The target is a GvpL/GvpF family gas vesicle protein from Streptomyces.

Target sequence: MTEVITYAYAVARDTDGVLEAELSGLPGVADAPVHLVHTRHCDDEVAAASPVPAQDFQEAALRTHLEDLDWLESVARAHHRVIEALAARTTVLPLRLATVVAA

Starting binder sequence: MKKKKKIKKKKLTYKDKNGKEFTFYFVFIYPDKSEESSTLIRMAEMIAFLLAKGDFELAKSLLEKMKKKFGVKWKLSIEKRGDNEYWIYIEEIQ

Computed backbone of the complex, before any changes:
Amino acid sequence: MTEVITYAYAVARDTDGVLEAELSGLPGVADAPVHLVHTRHCDDEVAAASPVPAQDFQEAALRTHLEDLDWLESVARAHHRVIEALAARTTVLPLRLATVVAA
Amino acid sequence: MKKKKKIKKKKLTYKDKNGKEFTFYFVFIYPDKSEESSTLIRMAEMIAFLLAKGDFELAKSLLEKMKKKFGVKWKLSIEKRGDNEYWIYIEEIQ
């Protein structure tokens, strides 16, 4: 059974409500879809995130994967792609590579 | 002939599990806005995180692997400048 956790890319401002369309079809880390989650701080603040397998992104697995530079590079490229898509439209606060939130 | 330098700096702070704050200064020399340079910055930020967690062996291993893979085009180095202050240099070799 594969448990899913959340990979978080960035916090951004979505005052126009257009960021979801900008992320449509953009593959994220592990080829996962990218979606927006409203934060609890204010109505126009969102976090861009993807569901990822816990078995690949939980701490023990992540430590093993960090020794695999090709894997790490692929995650970094996807992370950057999401940040670039957001930055084209709004102010973006990028989060650290491999920032995950348990359910 | 005199090299024309483009230097970009980024400050990042992380706290360890005990609340101890670490400061990292990223110095990017000759940064073209490219997929490769942006990818390197993201990977270097992971090294900073590992250093702040006290995972020095993994941080060192990651840096050495990055030097091997990217060292033809990129010079990568880390300089400790204080108890909790690191400077990370990413320079494009021309």

All structures and binding outcomes described here come from computation, not from measurement.

## Variant 1: K65Y

True or false: K65Y would cost the binder some of its predicted binding. True, and the loss is large. In the parent sequence, K65 on the binder's second helix hydrogen-bonds to the backbone of target E67. With tyrosine, the binder cannot be placed reliably on the target. A rigid ring probably cannot reproduce the flexible reach of lysine and its amino group.

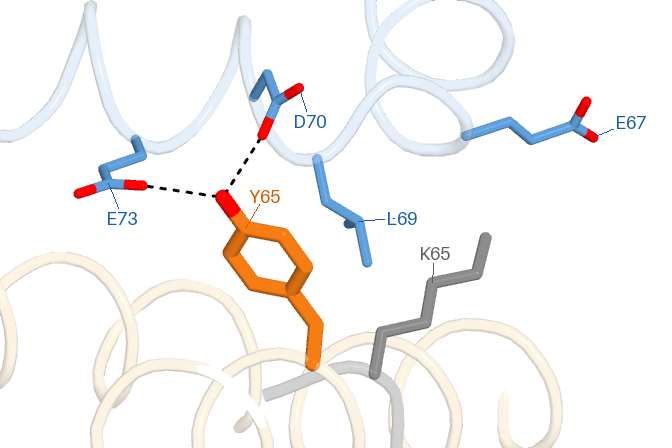
K65Y near target E67, L69, D70 and E73, with the old side chain gray, the new one orange and target residues blue. The close-ups each come from a single predicted structure, whose polar contacts are dashed; some don't hold up in repeat predictions, and the text doesn't count them.

## Variant 2: E35G+D55F

Say we engineer E35G+D55F into the binder: gain, loss, or no real change? A large predicted loss. E35, on the binder's first helix, forms a salt bridge with target R77, and the binder's loop residue D55 forms one with target R63. The variant removes these negative charges and has no dependable binding position. Either mutation could be responsible.

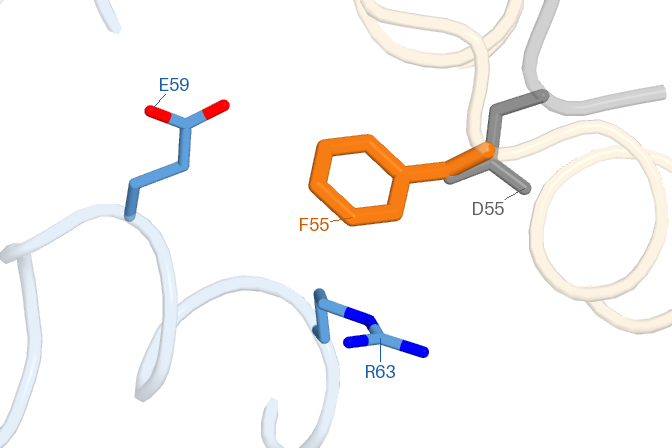
D55F beside target E59 and R63.

## Variant 3: M43A

If the binder carried M43A, would its predicted binding get stronger? No, it would weaken sharply. M43 extends from the first helix to lie against target L69, L72 and E73. Alanine is likely too short to cover this largely nonpolar patch, and no convincing complex emerges.

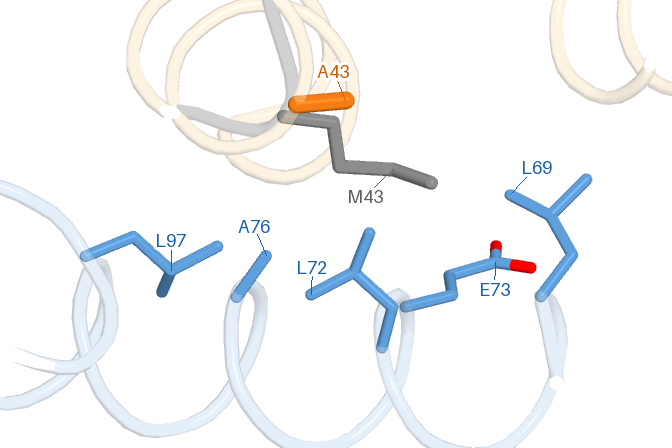
M43A, laid onto the parent's pose, with target L69, L72, E73, A76 and L97.

## Variant 4: T39W

Verdict on T39W? Neutral in the prediction. T39, on the first helix, rests against target E73, A76 and R77. Tryptophan keeps these neighbors and reaches target H80, while binder R42 engages A76 and H80. However, the binder's E35 and K53 lose their salt bridges to target R77 and E59, and its M43 leaves E73. The gains and losses may cancel, and the parent sequence stays.

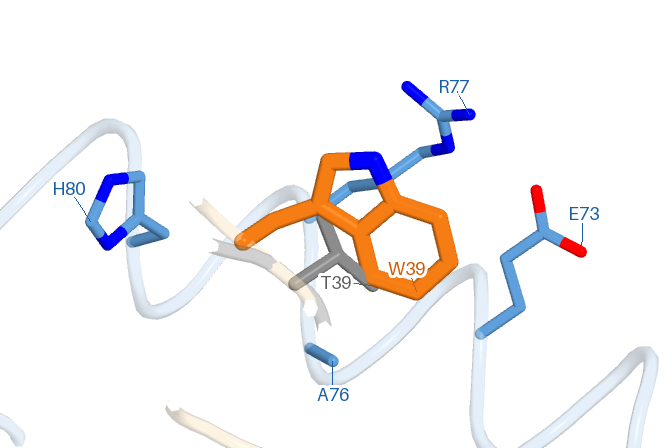
T39W among target E73, A76, R77 and H80.

## Variant 5: E35W+K65N

Does E35W+K65N tend to improve or spoil binding? It is predicted to spoil it badly, leaving the binder's placement uncertain. Tryptophan cannot form the salt bridge that E35 makes with target R77, and asparagine may be too short for the hydrogen bond from K65 to the target's E67 backbone. This is consistent with K65Y, although the pair does not show which mutation matters more.

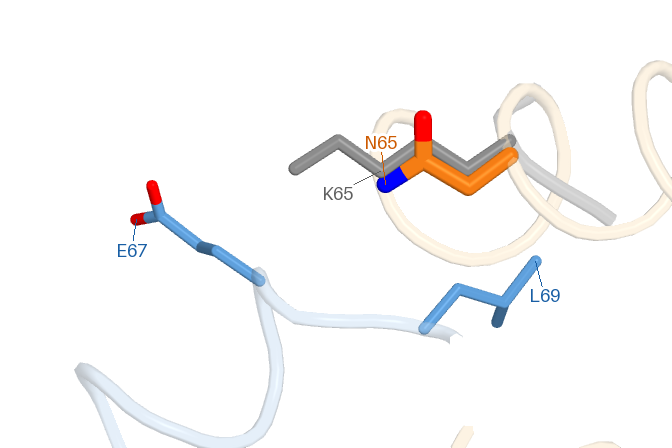
K65N, laid onto the parent's pose, near target E67 and L69.

## Variant 6: T39D

True or false: T39D would cost the binder some of its predicted binding. True, by a wide margin, and the model finds no reliable arrangement of the complex. Aspartate puts a negative charge where threonine meets target E73, A76 and R77. Since the much larger tryptophan is tolerated, size is an unlikely cause. Repulsion from E73, or burial of a charge against A76, is more plausible.

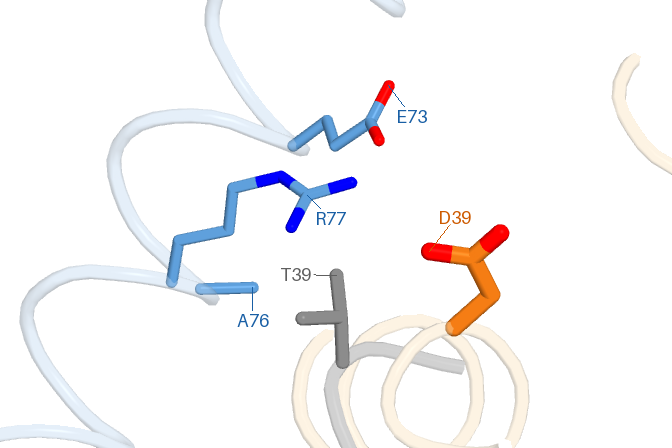
T39D, laid onto the parent's pose, facing target E73, A76 and R77.

## Variant 7: M66F

Say we engineer M66F into the binder: gain, loss, or no real change? A predicted loss. M66, on the second helix, only grazes target L69, and phenylalanine does the same. The contacts do not explain this result, though the stiffer ring might fit less well within the binder itself.

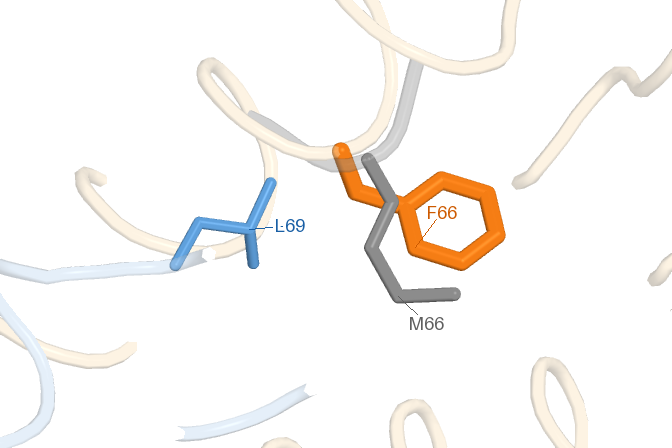
M66F next to target L69.

## Variant 8: R42L

If the binder carried R42L, would its predicted binding get stronger? Yes, it would. R42, on the first helix, makes only glancing contact with target A76, I83, P94 and L97. Leucine settles against target A76, H79, H80 and L97, and binder M66 now rests on target L69. A compact hydrophobic side chain probably suits this hollow between a target helix and loop better than a long, charged one. R42L is carried forward into the parent sequence.

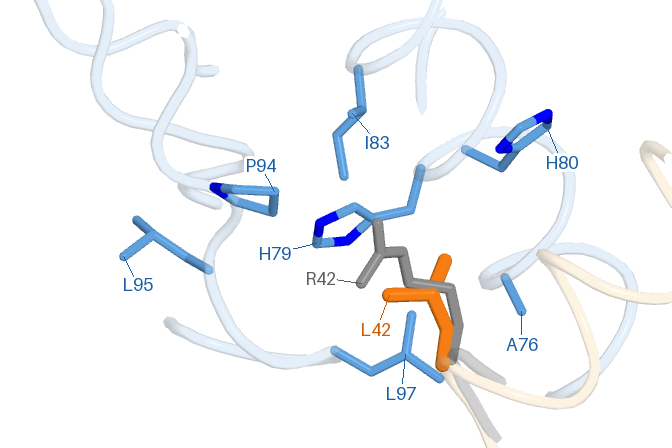
R42L amid target A76, H79, H80, I83, P94, L95 and L97.

## Variant 9: Y14E

Verdict on Y14E? Neutral, as modelled. In the current parent sequence, Y14 on the binder's first strand just brushes target R96. Glutamate forms a salt bridge with that arginine. Binder E45 and M46 also gain contact with target R96 and A98, respectively, while binder L58 loses target L66. The new charge pair may barely repay the cost of shedding water, and the mutation is not kept.

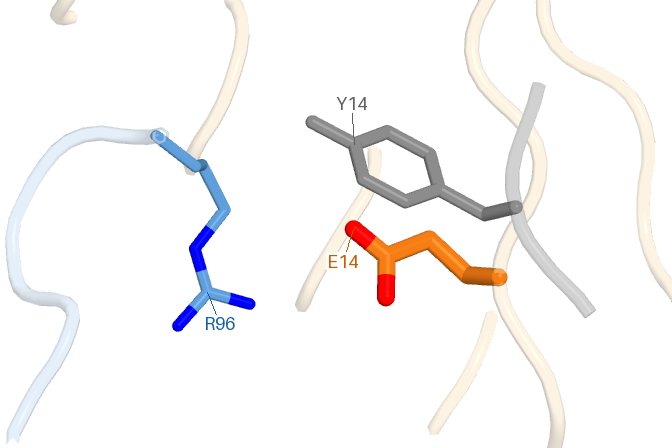
Y14E beside target R96.

## Variant 10: L50G+F70L

Does L50G+F70L tend to improve or spoil binding? It is predicted to spoil it severely, with no trustworthy bound position remaining. In the parent sequence, L50 on the first helix contacts target L66, and F70 on the second contacts target E73. Glycine removes a hydrophobic side chain and tends to destabilize helices, while leucine offers less surface than phenylalanine. Their separate effects are unknown.

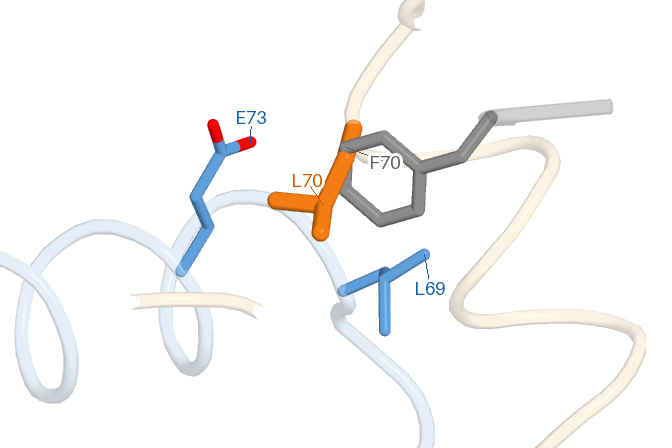
F70L, laid onto the parent's pose, near target L69 and E73.

## Variant 11: T39N

True or false: T39N would cost the binder some of its predicted binding. True, binding is lost. Threonine here contacts target A76 and R77, whereas asparagine keeps only A76. The binder's E35, M43 and L50 also lose touch with target H80, L69 and L66, respectively. Together with T39W and T39D, this suggests that the position needs some nonpolar surface, which threonine's methyl group and tryptophan's ring both supply.

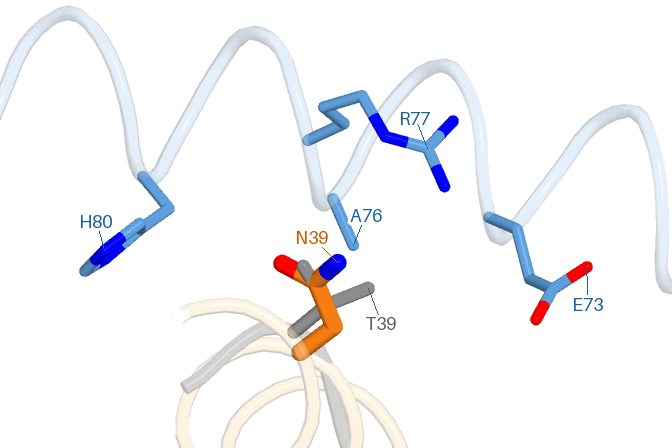
T39N with target E73, A76, R77 and H80.

## Variant 12: L42I+F49L

Say we engineer L42I+F49L into the binder: gain, loss, or no real change? A loss in predicted binding. Isoleucine at 42 keeps target A76, H80 and L97 but misses H79. Leucine at 49, farther along the first helix, still meets target R96 as phenylalanine does. Binder E35 loses its salt bridge to target R81, and binder L50 leaves target L66. Side-chain shape seems to matter even among hydrophobic residues, but neither mutation can be singled out.

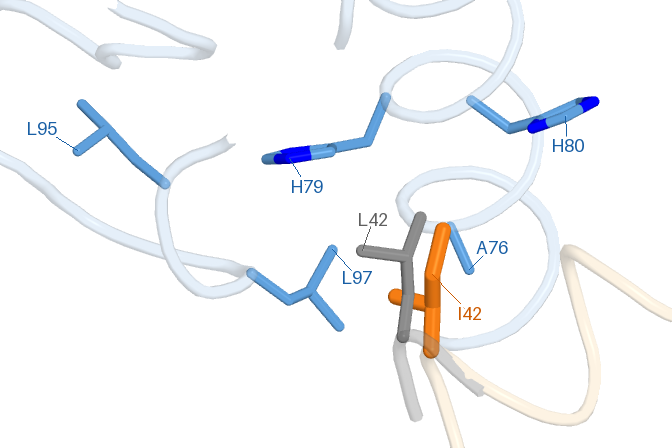
L42I among target A76, H79, H80, L95 and L97.

## Variant 13: F70V

If the binder carried F70V, would its predicted binding get stronger? No, it would stay about the same, so the parent sequence keeps F70. Phenylalanine lies against target E73, while valine makes no lasting contact with the target. The ring's contact therefore seems dispensable. That points toward L50G as the likelier cause of the loss in variant 10, though L50G is never tested alone.

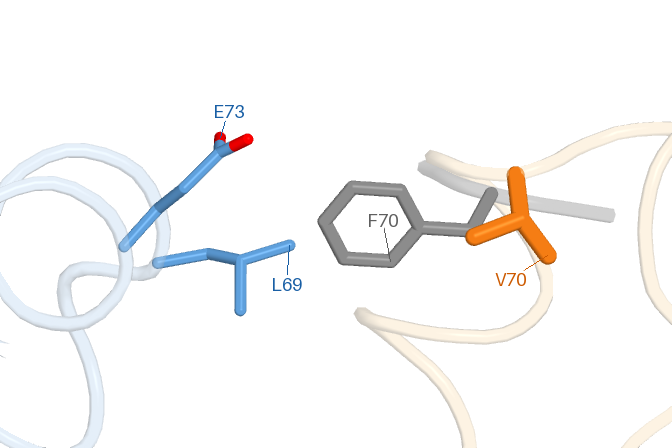
F70V near target L69 and E73.

## Variant 14: E35S+L42I

Verdict on E35S+L42I? Strongly detrimental in the prediction. E35 forms salt bridges with target R77 and R81 and leans on target H80, whereas serine only skims R77. Isoleucine at 42 again fails to reach target H79. Loosening neighboring contacts along the same target helix may compound the damage, but the pair cannot tell us each mutation's share.

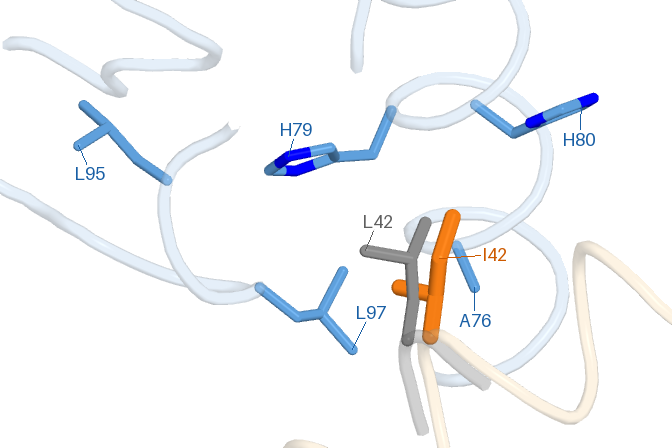
L42I with target A76, H79, H80, L95 and L97.

## Variant 15: S38G

Does S38G tend to improve or spoil binding? It is predicted to improve it. S38, on the first helix, sits against target H80, and glycine leaves only a faint contact there. Binder L42 gains target I83, while binder L50 and M66 lose target L66 and L69, respectively. Removing the side chain may let the helix sit closer around position 42, although the contacts alone do not clearly explain the gain. S38G joins R42L in the parent sequence.

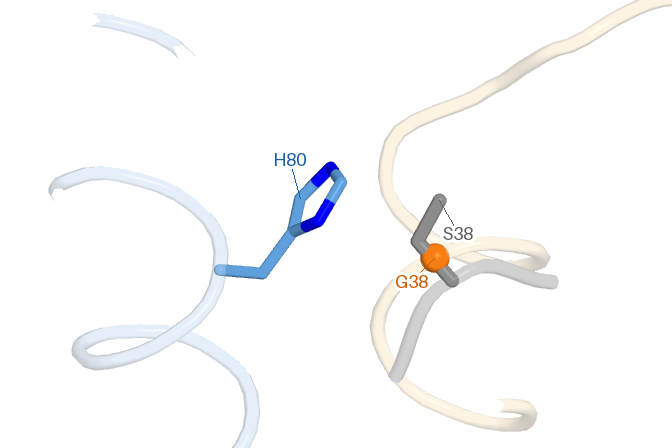
S38G facing target H80.

## Variant 16: E35P

True or false: E35P would cost the binder some of its predicted binding. True. E35 contacts target R77, H80 and R81, with salt bridges to the arginines, while proline retains only a light touch on H80. Elsewhere, binder K53 gains a salt bridge with target E59, and binder M46 loses target R96. Proline both removes the charge and constrains the backbone, so this variant alone cannot identify the cause.

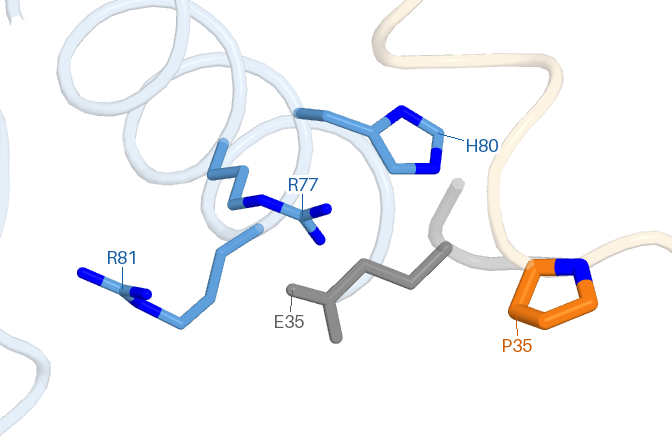
E35P opposite target R77, H80 and R81.

## Variant 17: E35S

Say we engineer E35S into the binder: gain, loss, or no real change? No real change is predicted, and E35 stays. Serine gives up the contacts with target R77, H80 and R81. Binder L42 also loses target I83, and binder M46 and F49 leave target R96. In exchange, the backbone of binder T13 hydrogen-bonds to R96, while binder E45 rests against R96 and hydrogen-bonds to the target's L97 backbone.

The salt bridges at 35 thus appear replaceable in this parent sequence, so proline's penalty may come from its backbone constraint. The large loss in variant 14 could reflect L42I, the combination, or the absence of S38G.

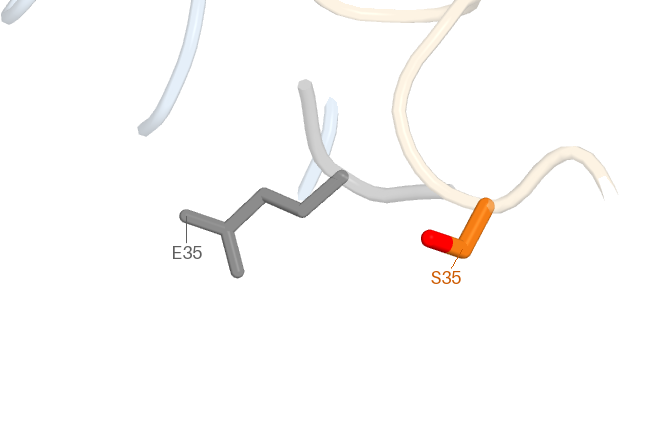
E35S, with the old binder laid onto the new pose and no target residue close enough to draw.

## Variant 18: E45Q+L58K

If the binder carried E45Q+L58K, would its predicted binding get stronger? Yes, it would. E45, on the first helix, has no persistent target contact, but glutamine lies along target R96 and hydrogen-bonds to the backbone of target L97. On the second helix, L58 touches target L66 and E67, and lysine trades this packing for a salt bridge with E67.

Binder T13 gains a backbone hydrogen bond to target R96, binder M46 shifts from R96 to target L72, and binder F49 reaches target E59. Binder L42 and M43 lose target I83 and A76, respectively. A neutral amide beside the target's loop and a positive charge beside its glutamate both make chemical sense, but neither can take sole credit. Both enter the parent sequence.

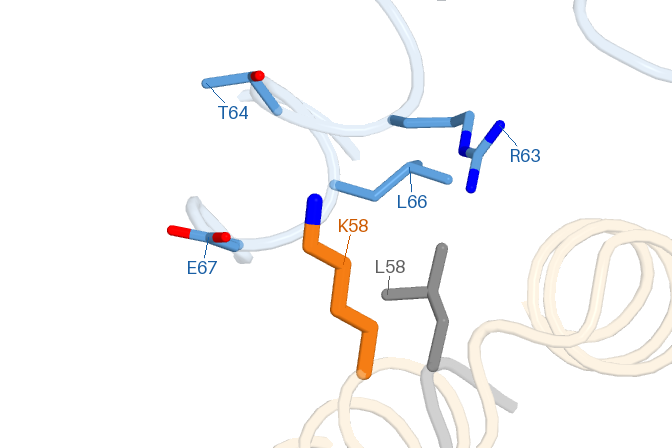
L58K near target R63, T64, L66 and E67.

## Variant 19: K69R

Verdict on K69R? Predicted to be neutral. K69, on the binder's second helix, lies against target L69 and forms salt bridges with target D70 and E73. Arginine preserves all of this, suggesting that either long, positively charged side chain suits the acidic patch. The parent sequence keeps lysine.

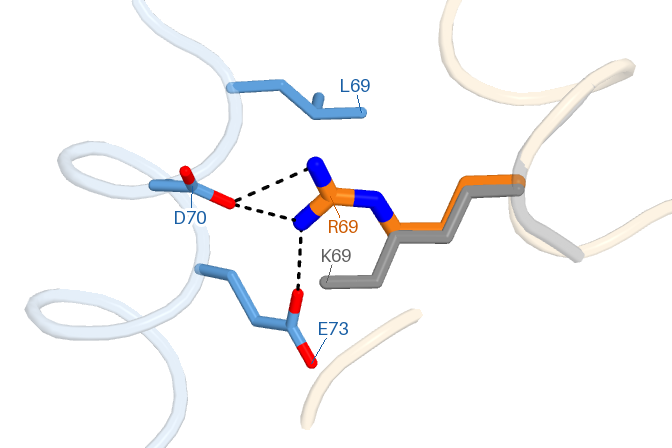
K69R with target L69, D70 and E73.

## What this target wants from a binder

The best design carries S38G+R42L+E45Q+L58K. It is predicted to bind far better than the starting binder, with a confidently modelled interface.

Final binder sequence: MKKKKKIKKKKLTYKDKNGKEFTFYFVFIYPDKSEESGTLILMAQMIAFLLAKGDFEKAKSLLEKMKKKFGVKWKLSIEKRGDNEYWIYIEEIQ

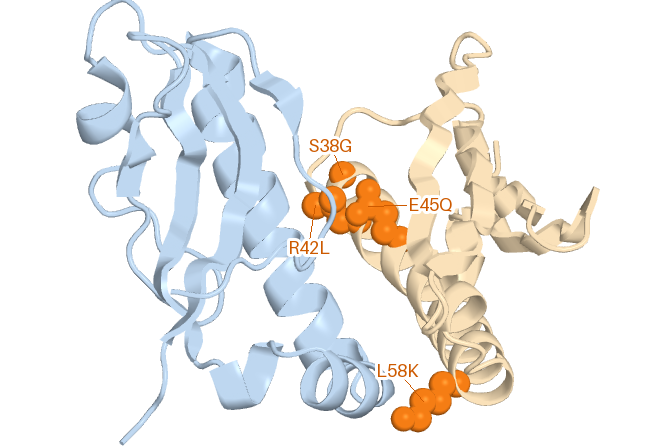
The final complex, with the target pale blue, the binder pale orange and side chains that differ from the start as orange spheres.

The predictions favor a hydrophobic face on the binder's first helix. Leucine at 42 fits against target A76, H79, H80 and L97, and methionine at 43 covers target L69, L72 and E73. Binder M46, F49 and L50 extend this face toward target L66, though none is tested alone. Position 39 does best with some nonpolar surface, as in threonine or tryptophan, and glycine is preferred to serine at 38, opposite target H80.

Around that face, the predictions favor matching polar partners. Binder K65 reaches the target's E67 backbone, and lysine or arginine at 69 meets target D70 and E73. Binder Q45 and K58, favored as a pair, engage the target's R96–L97 loop and E67, respectively. Binder E35, K53 and D55 complement target R77 and R81, E59, and R63, in that order. A salt bridge does not guarantee a benefit, however: adding one at 14 or giving up those at 35 through serine can leave predicted binding about the same.

The predictions disfavor alanine at 43, aspartate or asparagine at 39, tyrosine at 65, phenylalanine at 66, proline at 35 and a return to arginine at 42. Isoleucine at 42 and glycine at 50 also warrant caution, although the evidence against them comes only from paired mutations.